Researcher: The target is an orphan protein from Gammaproteobacteria.
Target sequence: MNNYRVLFEFERPWFVSDLTTSKVSADGDLKLWFQVEYNDACKSIEIEGLDDLDLVSNLLQSEKVIISEELNTQRDFGTIRVECWVNGSYSEFWCSKAEL
Starting minibinder: GLYYFINKKYGELYQIEEDEDSVILSMRISKKDKRFEEPKKIFLSLLKKLDGDVVIKVKLKDGIIIVRSKDKEELEKILN

Predicted complex (target, then binder):
Amino acid sequence: MNNYRVLFEFERPWFVSDLTTSKVSADGDLKLWFQVEYNDACKSIEIEGLDDLDLVSNLLQSEKVIISEELNTQRDFGTIRVECWVNGSYSEFWCSKAEL
Amino acid sequence: GLYYFINKKYGELYQIEEDEDSVILSMRISKKDKRFEEPKKIFLSLLKKLDGDVVIKVKLKDGIIIVRSKDKEELEKILN
Repeated sequence: MNNYRVLFEFERPWFVSDLTTSKVSADGDLKLWFQVEYNDACKSIEIEGLDDLDLVSNLLQSEKVIISEELNTQRDFGTIRVECWVNGSYSEFWCSKAEL
Repeated sequence: GLYYFINKKYGELYQIEEDEDSVILSMRISKKDKRFEEPKKIFLSLLKKLDGDVVIKVKLKDGIIIVRSKDKEELEKILN
């Protein structure tokens, strides 16, 4: 049975305030860190090993995001799912690592 | 030293001189009727065109993009 464990999530009134991408080399994995905030509270997460760079920029406009780990999967690549909602439109992309 | 570049299309650009290995450029995105989506476009251009040891930061509250790169010439091409 496939299950998901939520690692990170937010929705309004939380909003993405900062986003940082970094590469160490031309062939290196892209690291993406972002922070959300609401009033005086903030929280952040770093993800790595992304499969679609165009969808990553949607994080800048997201009203809701869920990042979860797929458990008990036979797939051996891209087991972290990033779900984004932008103006009611759903999108998802996958990555290999997520750290709080 | 701090250097200033004025870009009428994208707003005011700042070049901050650091060590010999890298350049940090800061820019404030100018507002116009259609420019509200321009931070996303500028971010994607930088992400796709810069290679090697690169850091791109976006601060949405301030409309600021900060880029650290060793390739000053490629940064200038993207912004011109």
Every structure and every verdict on binding here comes from computation; nothing has been measured. The starting design is the first reference. What does K61Y do, in the loop after strand 4?

Modeller: K61Y is predicted to bind far worse. In the reference, K61 lies against target F15 and forms a salt bridge with target E37. With tyrosine, the model cannot settle on a reliable complex, so there are no new contacts to read. A likely reason is charge: tyrosine is neutral and cannot pair with E37 as lysine does.

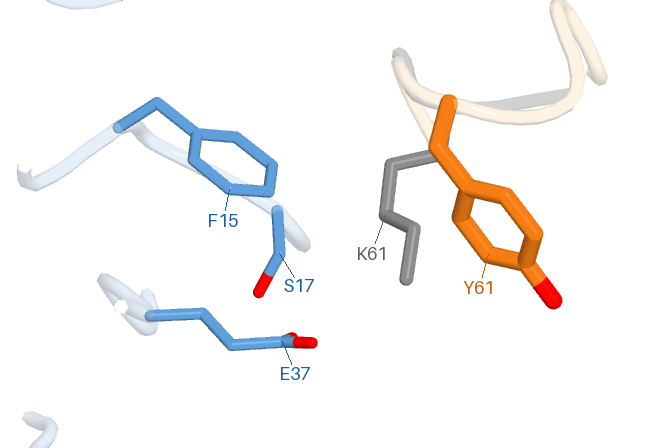
K61Y beside target F15, S17 and E37, with the old side chain in gray, the new one in orange and the target's residues in blue. Here and below, any dashes link polar atoms that lie close in one sampled model; a bond that most other predictions lack is treated as absent in the text.

Researcher: The reference is unchanged, then. Next is L47D + L50W, one mutation in helix 1 and one in the loop after it.

Modeller: This design is far less likely to bind, by the model. L47 packs against target T21 and L30, while L50 has no lasting contact with the target. Once both are changed, the predicted complex is too uncertain to interpret. Aspartate's charge probably suits the hydrophobic L30 poorly, but the two mutations came together and can't be judged separately.

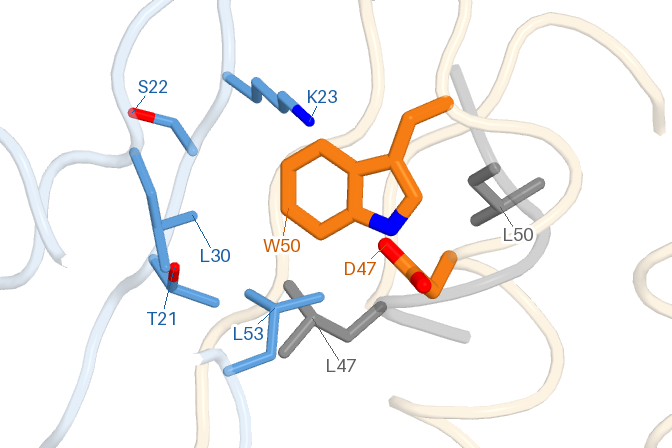
L47D + L50W, with target T21, S22, K23, L30 and L53.

Researcher: Still the starting design. What about K40W + G52D, in helix 1 and the following loop?

Modeller: It is far inferior by the score. K40 packs on target S57 and hydrogen-bonds to target N58. W40 keeps S57 and adds target L60, but loses the N58 bond. D52, like G52, only grazes the target around K23, S25 and A26. Nearby, the binder's D51 loses its salt bridge with target K23. The lost polar contacts may outweigh the extra packing, though the pair doesn't show which mutation matters more.

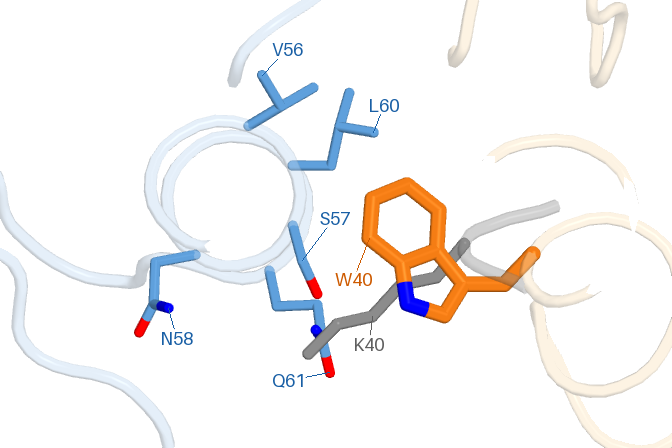
K40W beside target V56, S57, N58, L60 and Q61.

Researcher: So the reference stands. K48F is a single mutation in helix 1.

Modeller: Predicted affinity decreases by a large margin. K48 forms a salt bridge with target D54. Phenylalanine has no charge to offer that aspartate, which may be why the model finds no dependable arrangement for this design.

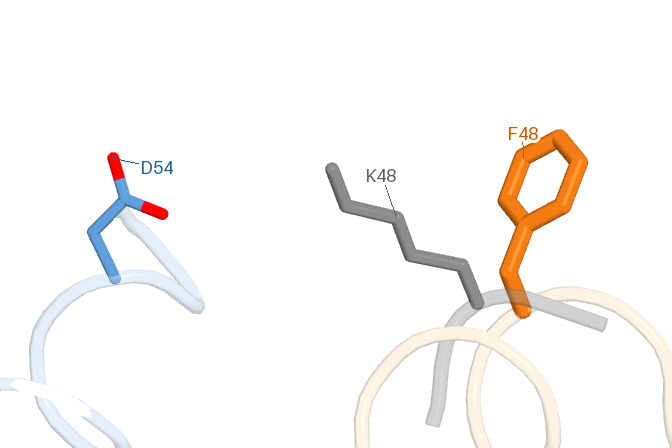
K48F beside target D54.

Researcher: Same reference again. L44N + V55N changes helix 1 and strand 4.

Modeller: It is predicted to bind worse. L44 packs on target S57, and N44 hydrogen-bonds to it instead. V55 makes only slight contact with target T20, T21 and S22, whereas the side chain of N55 hydrogen-bonds to the backbone of T21. Elsewhere, the binder's D51 no longer packs on target A26. Two new hydrogen bonds don't rescue the design, perhaps because asparagine is a poor substitute for a hydrophobic side chain here. The blame can't be divided between the two.

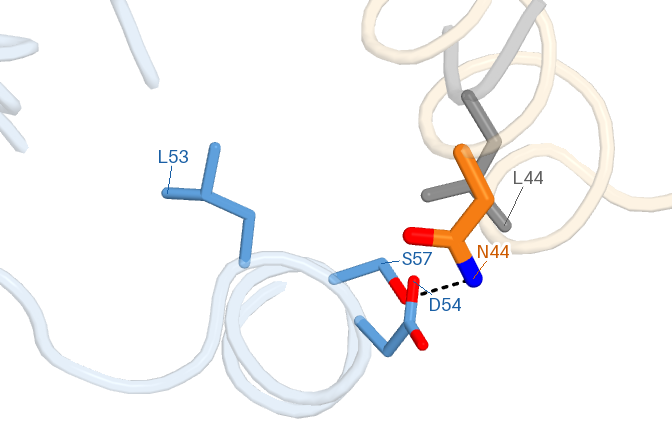
L44N beside target L53, D54 and S57.

Researcher: The starting design remains the reference. Now G52K + V54K, in the loop and at strand 4.

Modeller: This one is inferior by the score, and the binder sits differently on the target. G52 grazes target K23, V24, S25 and A26. K52 packs on target L50 and D51, and its backbone hydrogen-bonds to K23. V54 pairs backbone to backbone with K23, but K54 has no lasting contact. Losing that strand pairing may cost more than K52 gains.

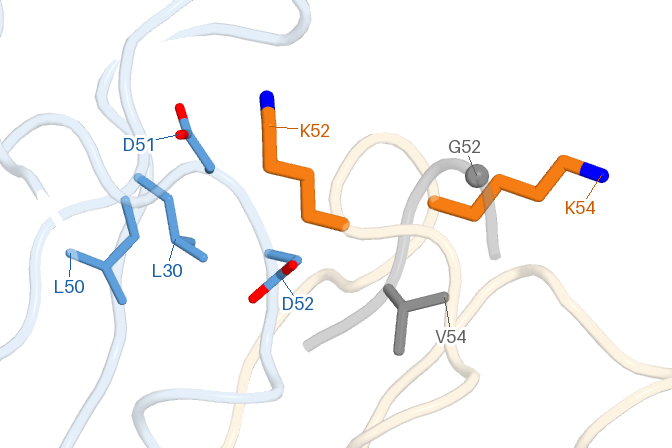
G52K + V54K with target L30, L50, D51 and D52, the old binder laid onto the new pose.

Researcher: And G52K alone, on the same reference?

Modeller: It is predicted to weaken binding greatly. The slight contacts of G52 give way to a complex the model can't place with any certainty. Lysine is much larger than glycine and brings a positive charge near target K23, so crowding or repulsion is plausible.

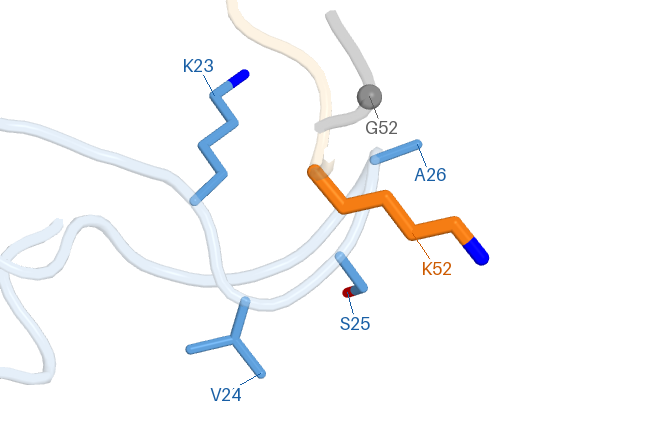
G52K near target K23, V24, S25 and A26.

Researcher: The reference holds. L47W returns to helix 1.

Modeller: Binding is far less likely, by the model, even though W47 touches more of the target. L47 packs on target T21 and L30. W47 keeps both, adds S22, K23 and L53, and gains a backbone hydrogen bond to K23. Meanwhile, the binder's F43 loses target L19 and its D51 loses the salt bridge with K23. Tryptophan's bulk may disturb its neighbours.

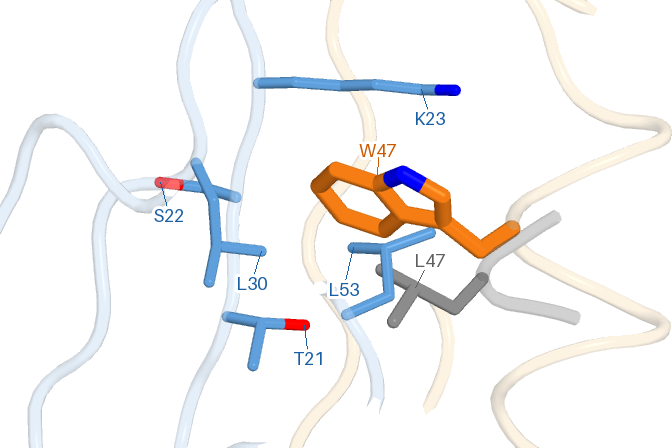
L47W beside target T21, S22, K23, L30 and L53.

Researcher: Still no change of reference. K57S is in strand 4.

Modeller: K57S is predicted to bind better, so it becomes the new reference. K57 packs on target T20. S57 does too, and adds a hydrogen bond to it. The salt bridge between the binder's D51 and target K23 disappears, yet the design still comes out ahead. A small hydroxyl side chain seems well matched to the threonine.

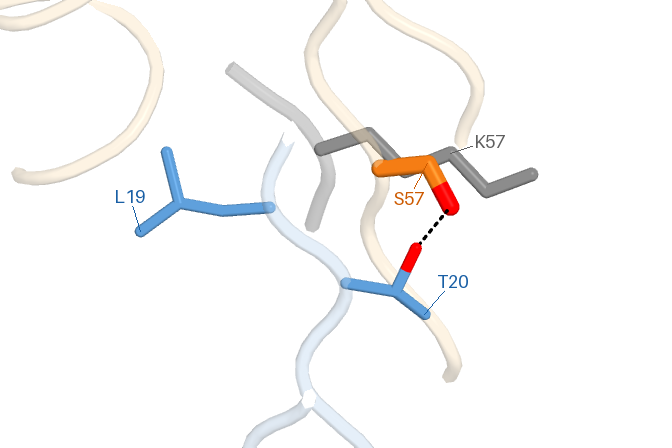
K57S beside target L19 and T20.

Researcher: With K57S carried forward, what does F43Y + L47Y do in helix 1?

Modeller: Predicted affinity decreases. F43 packs on target L19, T21 and L60; Y43 keeps these and adds S57 and a hydrogen bond to T21. L47 packs on target T21, L53 and V56, but Y47 keeps only L53 of these and adds K23. The backbone hydrogen bond from position 47 to K23 survives. The binder's K40 gains contacts with target S57, N58 and Q61, while its L44 loses V56 and L60, and D51 loses A26. The reduced hydrophobic packing may explain the result, but the pair leaves each tyrosine's share unknown.

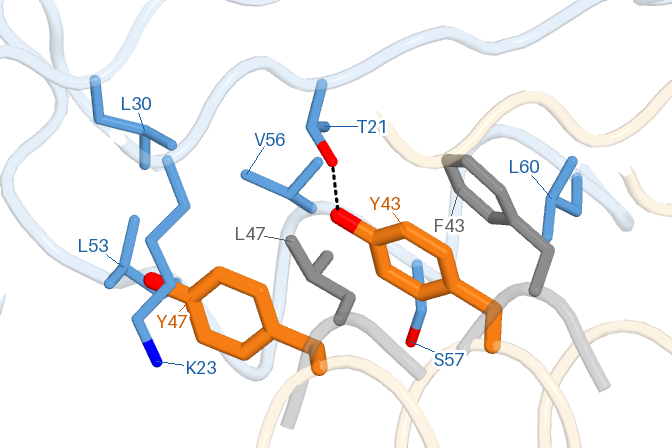
F43Y + L47Y with target T21, K23, L30, L53, V56, S57 and L60.

Researcher: The K57S design stays as the reference. K59N is also in strand 4.

Modeller: It scores about level with the reference, so it isn't carried forward. K59 only brushes target S17 and D18, while N59 packs on D18 and hydrogen-bonds to it. The binder's V55 also gains target S22, but D51 loses A26. The new bond may be offset by giving up lysine's positive charge near D18.

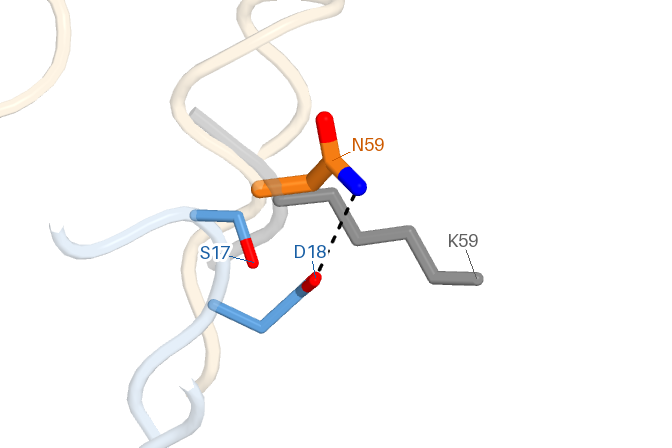
K59N beside target S17 and D18.

Researcher: And L44V, in helix 1?

Modeller: The model sees practically no difference, and the reference stays. L44 packs on target V56, S57 and L60, whereas V44 keeps only S57. The binder's F43 picks up V56, and D51 loses A26. Valine is shorter but still hydrophobic, which may be why the change is tolerated.

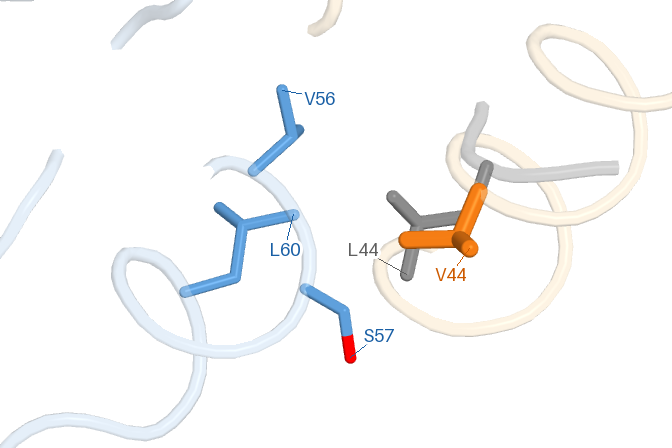
L44V beside target V56, S57 and L60.

Researcher: Next, I56L + L75I, in strand 4 and helix 2.

Modeller: This design is superior by the score and becomes the reference. L56 keeps the backbone pairing with target T21, though an additional backbone hydrogen bond there is lost. Neither L75 nor I75 has a lasting target contact. Elsewhere, the binder's F36 now packs on target F15, and K40 packs on target L60 and hydrogen-bonds to its backbone. F43 loses T21, L50 loses a backbone hydrogen bond to K23, and D51 loses A26. The gains may outweigh the losses, but neither mutation can take the credit alone.

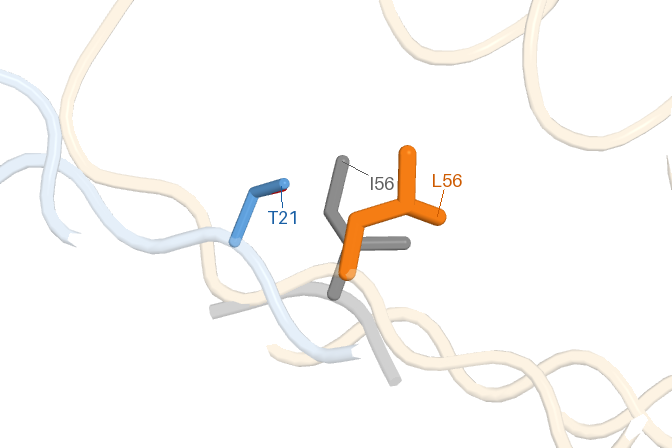
I56L beside target T21.

Researcher: So the reference now carries K57S, I56L and L75I. What does L56Q do to it?

Modeller: It is predicted to bind far worse, and the binder shifts on the target. Q56 pairs its backbone with target K23 instead of T21. The binder's L50 and S57 gain contacts with target S22, and D51 pairs with A26, but F36 loses F15 and K40 loses L60. Glutamine's polarity probably suits this position poorly.

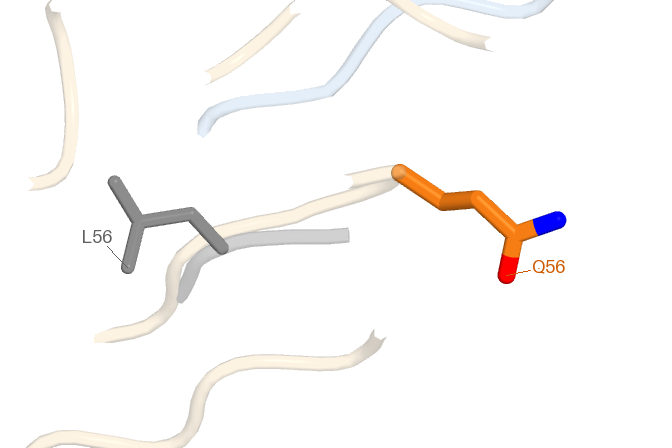
L56Q, with the old binder laid onto the new pose and no target residue close enough to draw.

Researcher: The reference is kept. And L56V?

Modeller: L56V is less likely to bind, by the model. V56 keeps the backbone pairing with target T21. The binder's K48 gains target L53, while L47 loses V56. These small changes don't clearly explain the drop; valine's smaller size may play a part.

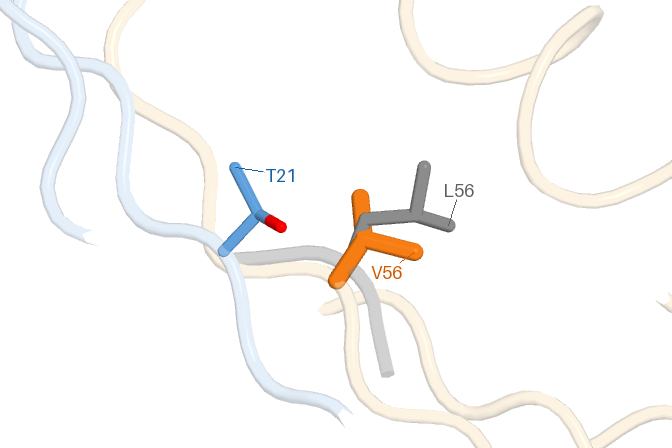
L56V beside target T21.

Researcher: Leucine stays at 56. Now L47K + V54I, in helix 1 and strand 4.

Modeller: Binding is predicted to weaken greatly. L47 packs on target T21, L53 and V56. K47 keeps L53 and gains packing and a salt bridge with D54. I54 preserves the backbone pairing with K23. The binder's F43 regains T21, and K40 returns to S57 and N58, giving up its bond to L60's backbone. F36 loses F15, and L44 loses V56. Placing a charge where leucine met hydrophobic residues is a likely cost, though the mutations weren't separated.

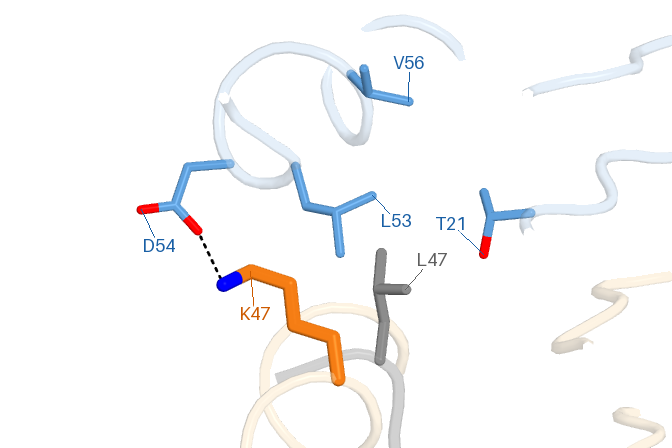
L47K beside target T21, L53, D54 and V56.

Researcher: Which design stands at the end?

Modeller: The reference does, with K57S, I56L and L75I. It is predicted to bind far better than the starting design.
Final design: GLYYFINKKYGELYQIEEDEDSVILSMRISKKDKRFEEPKKIFLSLLKKLDGDVVLSVKLKDGIIIVRSKDKEEIEKILN

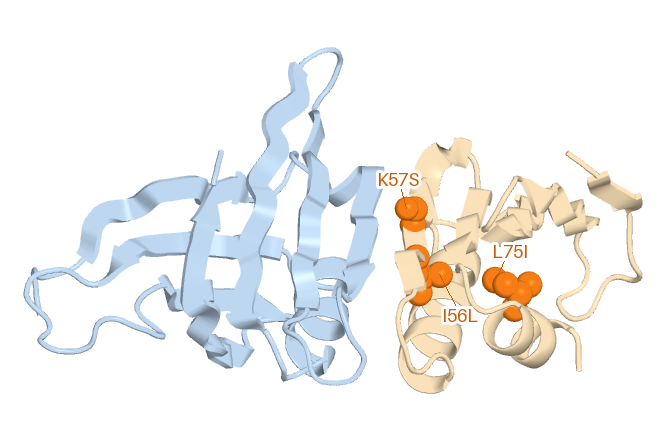
The whole final complex, with the target in pale blue, the binder in pale orange and the side chains that differ from the start as orange spheres.

Researcher: What does this target want from a binder?

Modeller: The predictions favor a hydrophobic helix face, with F43, L44 and L47 against target L19, T21, L53, V56 and L60. Position 47 favors leucine: tryptophan alone does far worse, and aspartate, tyrosine and lysine all lose in pairs. Position 44 tolerates valine; asparagine was tried only alongside another mutation.

Strand 4 should keep its backbone pairing with the target's strand, through positions 54, 56 and 58. Leucine at 56 beats valine and glutamine; its advantage over isoleucine is less certain, because L75I came with it. A small hydroxyl at 57 suits target T20, and position 59 accepts lysine or asparagine.

Keep lysine at 61 for target E37, and at 48, where it faced D54 in the starting design. An aromatic replacement at either is predicted to be very costly. Leave glycine at 52, where lysine alone does far worse. Above all, more contacts don't guarantee a better prediction: L47W gains several and still falls far behind.